# Substitutions in an antibody Fv against a xylan-binding domain

The target is a carbohydrate binding module xylan-binding domain-containing protein, possibly a single domain of it.

Target sequence: MPFAIVAFDDTQKSVTGTTETEIKYTRFANTVIKWTQMMIVATLWVSGGTGYLKIYIDSETSPRLQFSTTLTSETRFQDTFSIGDLSAGIHTVRVKLVNSGSYVTYNKLLEVYVR

Starting Fv, with heavy and light chains each numbered sequentially: VH: EVKLHQSGAELVNPGASVKISCKAPGYFIDLSQVEWVKQRPGHGLEWIGEIYTSNGVTNYNEKFKDKATFTADTSSNTAYMQLSSLTSDDSAVYYCAKRTQGYWGQGTTVTVSS VL: DIELTQSPSSMYASLGERVTITCKASQDILGNLNWFQQKPGKSPKTLIYHAKRLQDGVPSRFSGSGSGQDYSLIISSLEFEDMGIYYCLQHFNLLLTFGGGTKLELK

Computed backbone of the complex, before any changes:
């Protein structure tokens, strides 16, 4: 079953420092035939240190997926995670950035897919 | 049903290199983050590093940066780890893992003859 | 580097007993912790990811708890097949690190 896109956002966002900060938020509908997987495509880069982009569902306090990098040029990342546990209805995807030190972490591209 | 499949056991001479493969099932063409882990008796589990198979970005544990090299072939959905300049300390079981989905390979035993 | 200290290093427990294994991180890791089981001669098997999320196919007697620096793996009623070594792994920062393991043996 192929992936369907449910969100696209290529606005550049950034966070400086070690405090996790929500930079993007989007919603998707989980149908009666429930989705089982979500795929995230995102770009991520830093001014220094290690930058993290973390994906949270709804009000969860643990991320379902994270990307990390030390690269200082925009770099594309892609991975999947399970969402088969989600109820039918509207759910949210929350995207947070954080750095290991006093450096900037950037995100531009965000694509969200389900199947 | 989904498991990572690693290449078979290796018996090699000191100073040689080995290349271990880790293949994800073809149904999921782009399982893009693979961890590599070393286990020796009495030494627990050590993270060697990771590769994002879709773009080739790598992150190495500093301890292994001169020992291990990660590559990937996206067309075959396969990640590789090459270990170079082998010594007896490199004799271990090596695992690949997809941490985000909780899958581990079956392990590859490398034995460096003394 | 983030150190993970598992306690106990080994323990004996009886069938049906509630077992708790702990993993303490040297700093806040914001729930970025996985638990694995390894039986002799076998590859690790993921039990819990992201501190509390049960892996598909893992029995419901396993659960994870904790936040910040302090995490626990709980087996609500020990079964014979649960013997083995349990490890935690933090994935908060780039250098992933494992706990030293907790060996669980039948009493």

All structures and effects on binding described here are computational predictions, not measurements.

## Heavy Y52F, light N32T/H91Q

This variant is expected to be a much weaker binder than the starting design. Heavy Y52 lies against target F67 and F77 and hydrogen bonds to the backbone of S68; phenylalanine keeps the ring but lacks the hydroxyl. Light H91 bonds through its backbone to target Q66, while light N32 is peripheral. The variant has no reliable placement on the target, so the missing hydroxyl is only one possible cause.

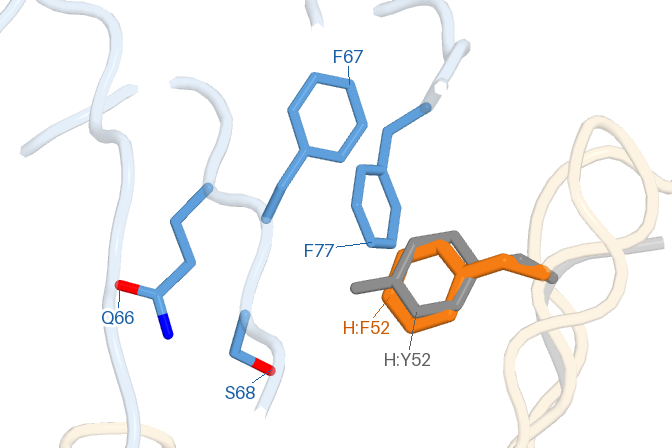
Heavy Y52F near target F67, S68 and F77, overlaid on the earlier pose, with the old side chain gray, the new one orange and target residues blue. Throughout, dashed lines are the polar contacts of just the one model drawn; a bond that most other predictions lack is treated as absent in the text.

## Heavy F28Y, light L30M/D56R

These substitutions are expected to hurt binding. All lie at the rim: heavy F28 grazes target Q37 and R115, light L30 sits by target K54 and P63, and light D56 by target S82. The variant's binding mode is uncertain, and such faint contacts do not explain the result.

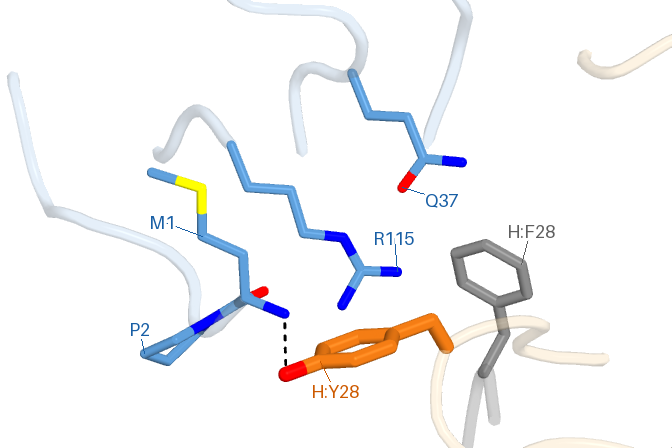
Heavy F28Y with target M1, P2, Q37 and R115.

## Heavy T100R, light L30I

The pair brings a large predicted loss. Heavy T100, in CDR-H3, rests against target L65 and hydrogen bonds to D79. Arginine could in principle pair with that aspartate, but heavy K98 already does, and a long cation may not fit in threonine's place. Light L30I is a milder change at the edge, though no dependable structure emerges to separate the two.

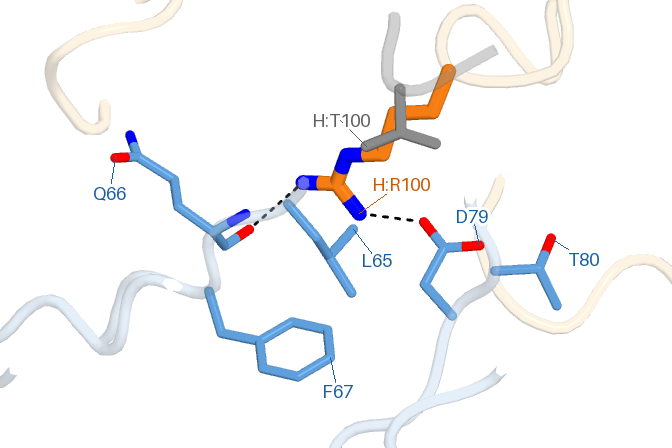
Heavy T100R with target L65, F67, D79 and T80.

## Heavy V57P/T100L, light R53W

Together these are predicted to destabilize the complex severely, leaving its arrangement unresolved. Proline constrains the backbone where heavy V57 meets target L71 and F77. Leucine lacks the hydroxyl that heavy T100 can offer target D79, and tryptophan cannot keep the salt bridge from light R53 to target E60. Any of these could contribute.

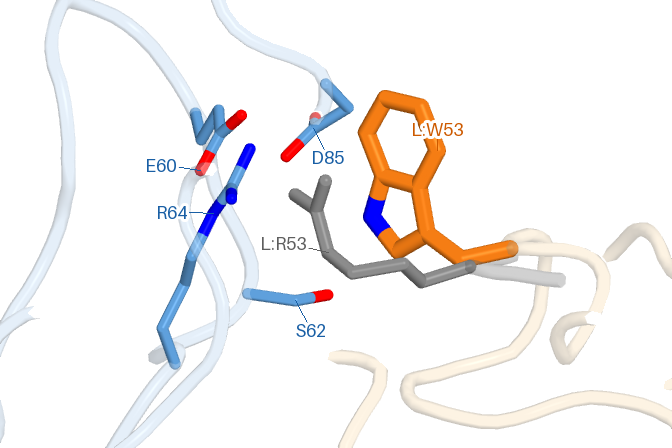
Light R53W with target E60, S62, R64 and D85.

## Heavy N55L, light G31S/N32S

A weaker binder is expected here. Heavy N55, in CDR-H2, hydrogen bonds to the backbone of target R76, which a leucine side chain cannot do. The light substitutions alter CDR-L1 where it brushes target S62 and its neighbors. Losing the asparagine amide is a plausible cause, but the new contacts cannot be modelled with confidence.

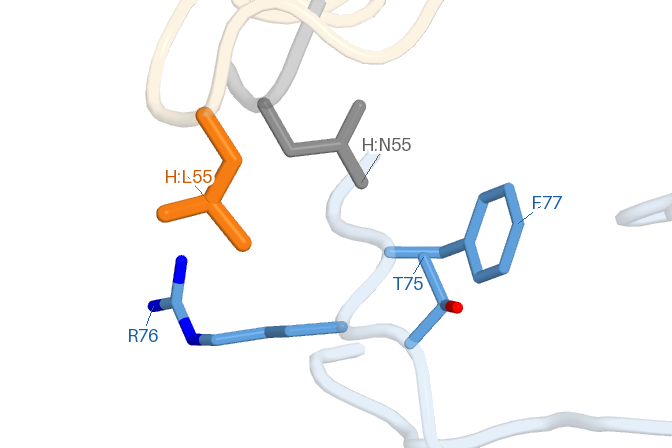
Heavy N55L with target T75, R76 and F77.

## Heavy S32G, light H91N/N93S

This combination is expected to hurt considerably. Heavy S32 hydrogen bonds to the backbone of target Q78, and glycine removes its hydroxyl while loosening CDR-H1. In CDR-L3, light H91 bonds to target Q66 through its main chain and light N93 lies near target Y52. Smaller residues may support both loops less well, and the variant finds no convincing fit.

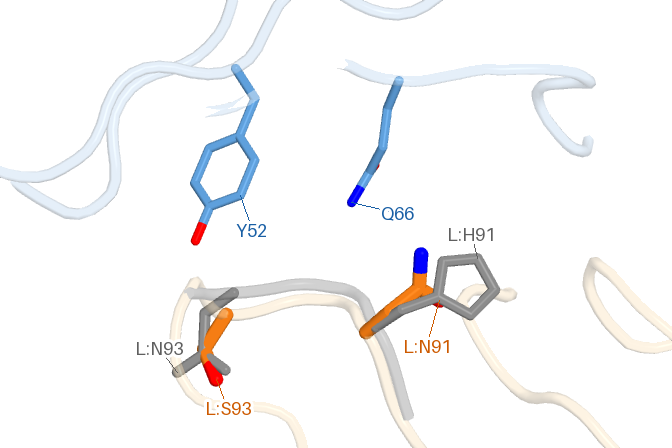
Light H91N/N93S near target Y52 and Q66, overlaid on the earlier pose.

## Heavy F28H/S32E, light F92L

The result is a large predicted gain, and this variant becomes the best design so far. Where heavy S32 bonded to the backbone of target Q78, the longer glutamate hydrogen bonds to Q78 and T80, including the T80 backbone. It also lies against target D79, despite their like charges. Heavy H28 remains marginal, near target R115.

The backbone bond at light position 92 moves from target Y52 to K54, and light N93 now leans on that tyrosine and bonds to the lysine. Heavy N59 gains a bond to the target S68 backbone, while light H50 loses its packing against target P63. The glutamate's reach and the adjusted CDR-L3 are both plausible sources of the gain.

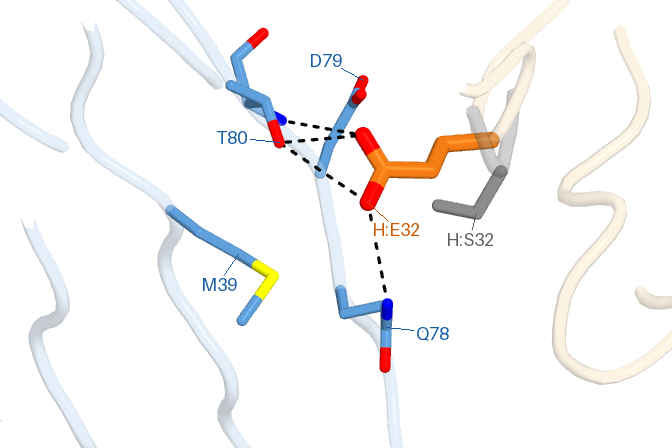
Heavy S32E with target M39, Q78, D79 and T80.

## Heavy H28F/Q101E, light L96N

Relative to the new best design, this variant is predicted to destabilize the complex greatly. Heavy Q101 only skirts target Q37, T80 and F81, whereas E101 bonds to the S82 backbone, and heavy F28 forms a backbone bond to target R115. However, the Fv shifts: heavy Y52 and N59 lose their bonds to target S68, and heavy V57 leaves target F77. New contacts, including light N32 with target Q66, apparently do not compensate. Light position 96 has no persistent target contact with either residue, so any effect there is probably indirect.

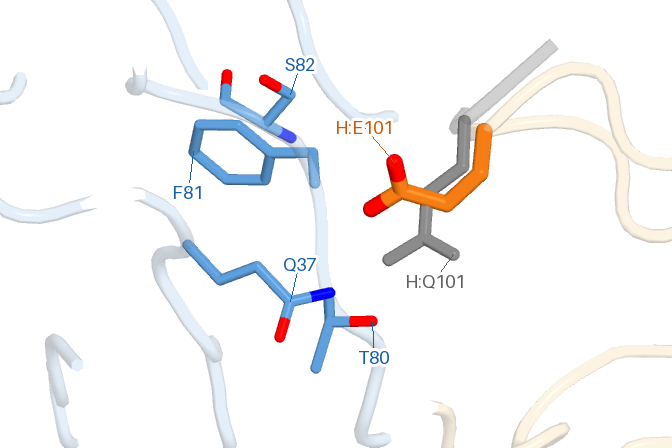
Heavy Q101E with target Q37, T80, F81 and S82.

## Heavy E32S, light L94M/L95T

A much weaker binder is predicted, with no well-defined complex. Serine is probably too short to reproduce the bonds from heavy E32 to target Q78 and T80. Light L94 bonds through its backbone to target Y52 and nestles against S68, a fit that flexible methionine may hold less firmly. Light L95 has no stable contact with the target.

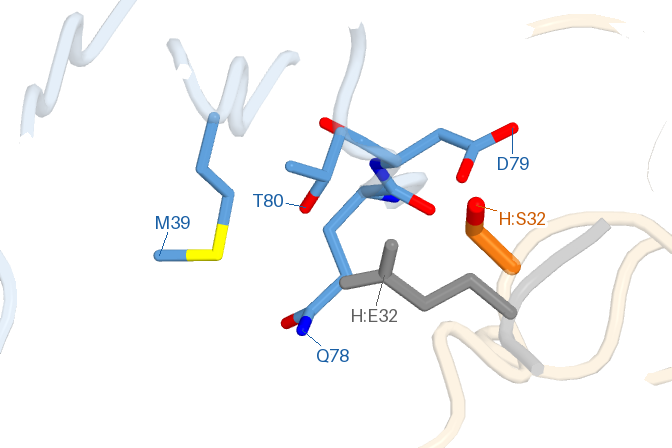
Heavy E32S near target Q78, D79 and T80, overlaid on the earlier pose.

## Heavy E32S, light H91F/L92F

These changes are also expected to hurt badly. They restore the starting residues at heavy 32 and light 92, undoing the changes that accompanied the bonds to target T80 and K54. They also put phenylalanine at light 91, where histidine now makes only glancing contact with target Q66. The docking is too uncertain to apportion the loss.

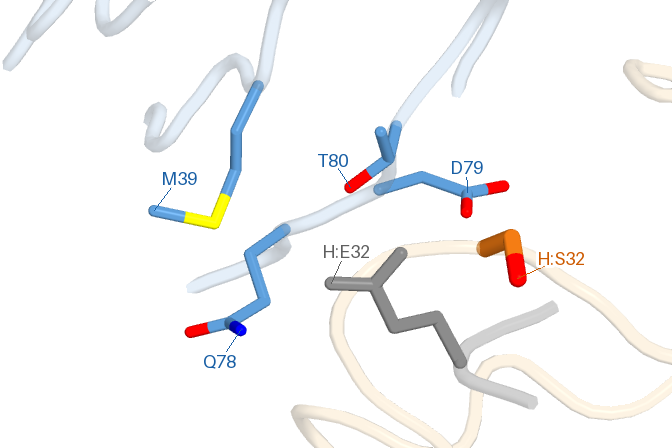
Heavy E32S beside target M39, Q78, D79 and T80, superposed on the earlier pose.

## Heavy E50D/N55G, light L92T

The predicted loss is large, and no clear binding mode remains. Glycine removes the amide with which heavy N55 can bond to the target R76 backbone, and aspartate shortens heavy E50 near target S68. Light L92 bonds to target K54 through its backbone, which threonine retains, although branching close to the main chain could alter the loop's shape.

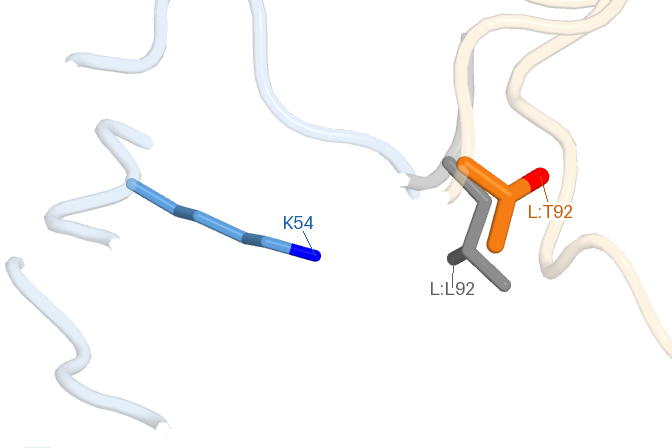
Light L92T near target K54, overlaid on the earlier pose.

## Heavy E32S, light L94M

Even without light L95T, this pair is expected to weaken binding greatly. The Fv changes position, and neither new residue holds a lasting contact. Heavy 32 loses target Q78, D79 and T80, while light 94 loses target Y52 and S68. Either substitution, or both, may be responsible.

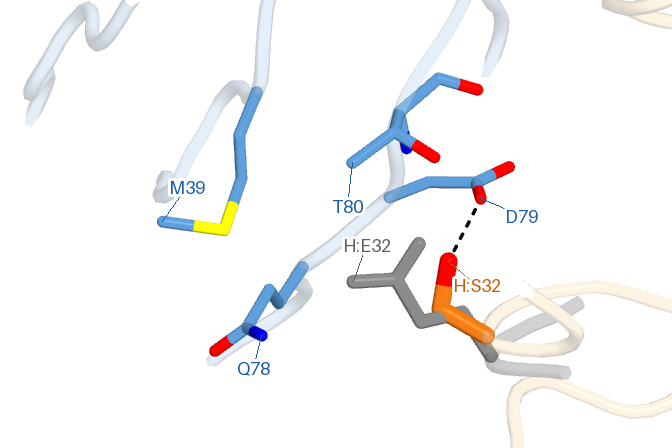
Heavy E32S with target M39, Q78, D79 and T80.

## Heavy Y52K/S54L/R99K

Strong destabilization is predicted for this variant, which cannot be placed reliably. Lysine replaces the heavy Y52 ring with a flexible cation, a poor chemical match for target F67 and F77. Heavy S54L adds bulk near target Q78, and heavy R99 has no consistent target contact. Removal of the tyrosine is the most evident explanation, though it is not isolated.

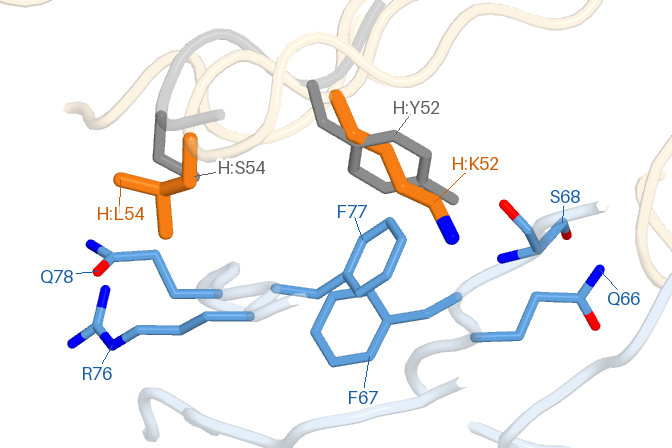
Heavy Y52K/S54L near target F67, S68, F77 and Q78, overlaid on the earlier pose.

## Heavy E32V, light G31S/R53W

This set is expected to give a far weaker binder. Valine cannot make the side-chain hydrogen bonds of heavy E32. Tryptophan relieves the like-charge pairing of light R53 with target R64 but sacrifices its salt bridge to E60, and light G31S adds a side chain beside target S62. With the structure in doubt, lost polar contacts are only a likely explanation.

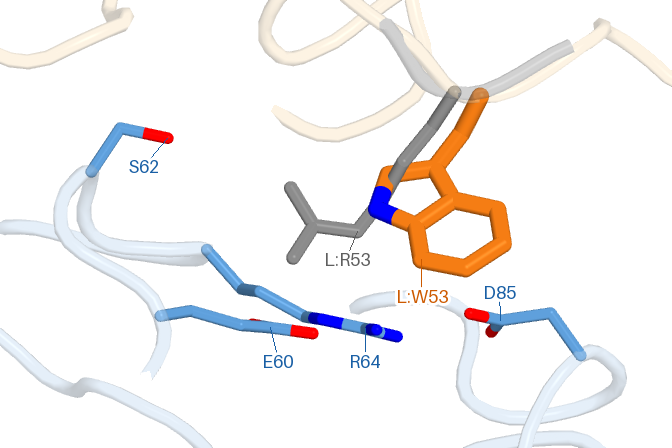
Light R53W near target E60, R64 and D85, overlaid on the earlier pose.

## Heavy H28F/Q101E

This pair is expected to help, and it is carried forward as the best design so far. Heavy E101 turns glutamine's loose approach into a hydrogen bond with target Q37 and close contact with F81. Heavy F28 stays peripheral, so the glutamate is the likelier contributor. Heavy E32 gives up its bonds to target T80, but settles against Q78 and eases its charge conflict with D79.

The earlier variant containing this pair differs only by light L96N. That substitution therefore accounts for its predicted loss, perhaps because the leucine supports CDR-L3 or the pairing of the chains.

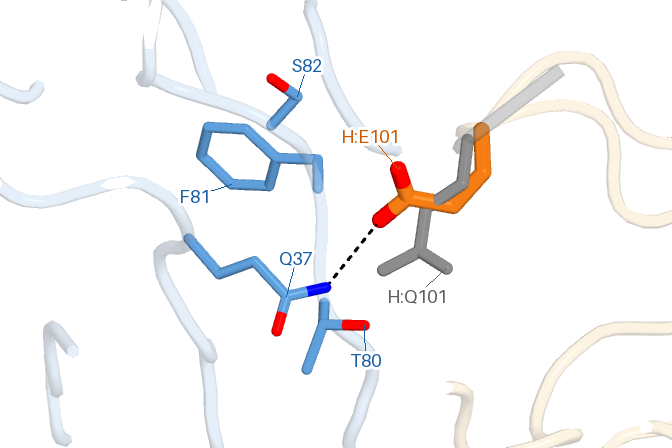
Heavy Q101E with target Q37, T80, F81 and S82.

## Heavy S54D, light Y49E

Adding these acidic residues brings a large predicted loss. Heavy S54 only grazes target Q78, as the framework residue light Y49 does target S82. The old contacts do not explain the effect, and the variant offers no trustworthy structure. Burying charge or removing an aromatic framework support may be costly.

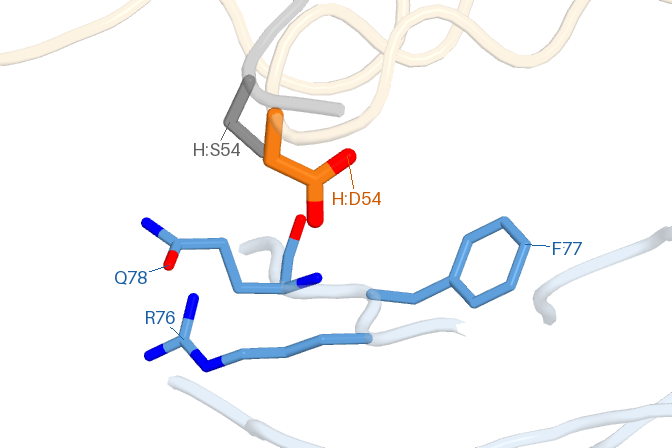
Heavy S54D near target R76, F77 and Q78, overlaid on the earlier pose.

## Heavy E32S, light N93L

The complex is predicted to be much less stable, and its geometry is uncertain. Serine shortens the side chain with which heavy E32 bonds to target Q78 and rests against D79. Leucine might still lie against target Y52, but cannot replace the side-chain hydrogen bonding of light N93 near target K54. Both changes plausibly cost polar contacts.

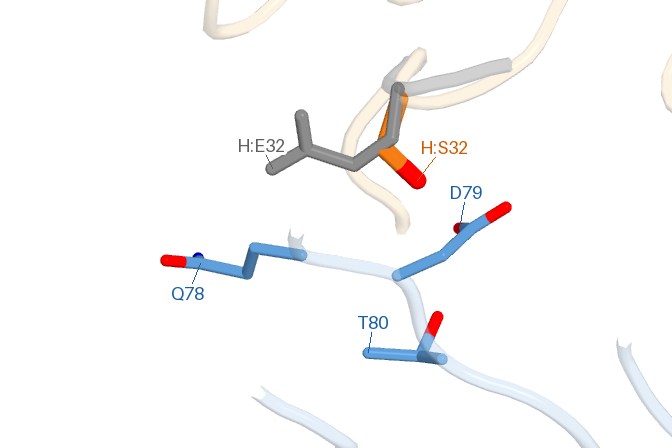
Heavy E32S with target Q78, D79 and T80.

## The final design

The best design overall carries heavy S32E/Q101E and light F92L, with heavy F28 restored. Its interface is modelled with confidence, and it is expected to be a much stronger binder than the starting Fv.

Final sequence: VH: EVKLHQSGAELVNPGASVKISCKAPGYFIDLEQVEWVKQRPGHGLEWIGEIYTSNGVTNYNEKFKDKATFTADTSSNTAYMQLSSLTSDDSAVYYCAKRTEGYWGQGTTVTVSS VL: DIELTQSPSSMYASLGERVTITCKASQDILGNLNWFQQKPGKSPKTLIYHAKRLQDGVPSRFSGSGSGQDYSLIISSLEFEDMGIYYCLQHLNLLLTFGGGTKLELK

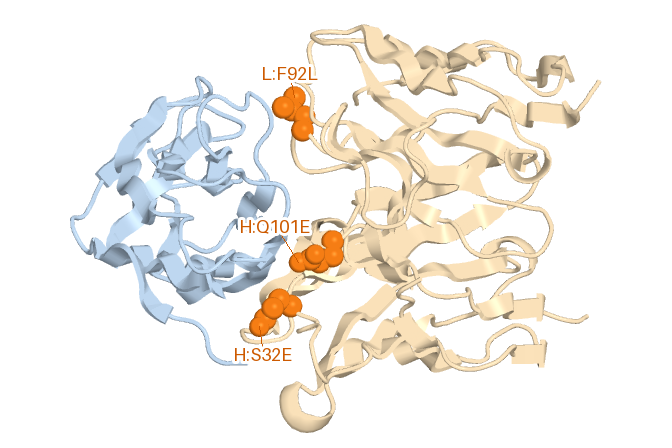
The final complex, with the target pale blue, the binder pale orange and side chains that differ from the start as orange spheres.

## What the predictions favor

The predictions favor polar heavy-chain side chains along the target strand from R76 to F81. Heavy E32 reaches target Q78, heavy K98 neutralizes target D79, and heavy E101 meets target Q37 and F81. Short hydrogen-bonding residues, heavy N55 and T100, engage the target backbone at R76 and T80. Target F67 and F77 suit the ring of heavy Y52, with heavy V57 also covering F77, while heavy Y52 and N59 bond to the target S68 backbone.

In the light chain, the favored CDR-L3 has L92, N93 and L94 facing target Y52, K54 and S68, supported by L96. Light H50 engages target S62 to R64, and light R53 supplies a positive charge that finally pairs with target D85.

The clearest change to avoid is light L96N, although that position makes no steady contact with the target. Predicted losses also accompany every replacement of heavy E32, Y52, N55 and T100, tryptophan at light 53, and the acidic pair at heavy 54 and light 49. Because those substitutions always come with others, they are cautions about combinations, and their individual costs remain unknown.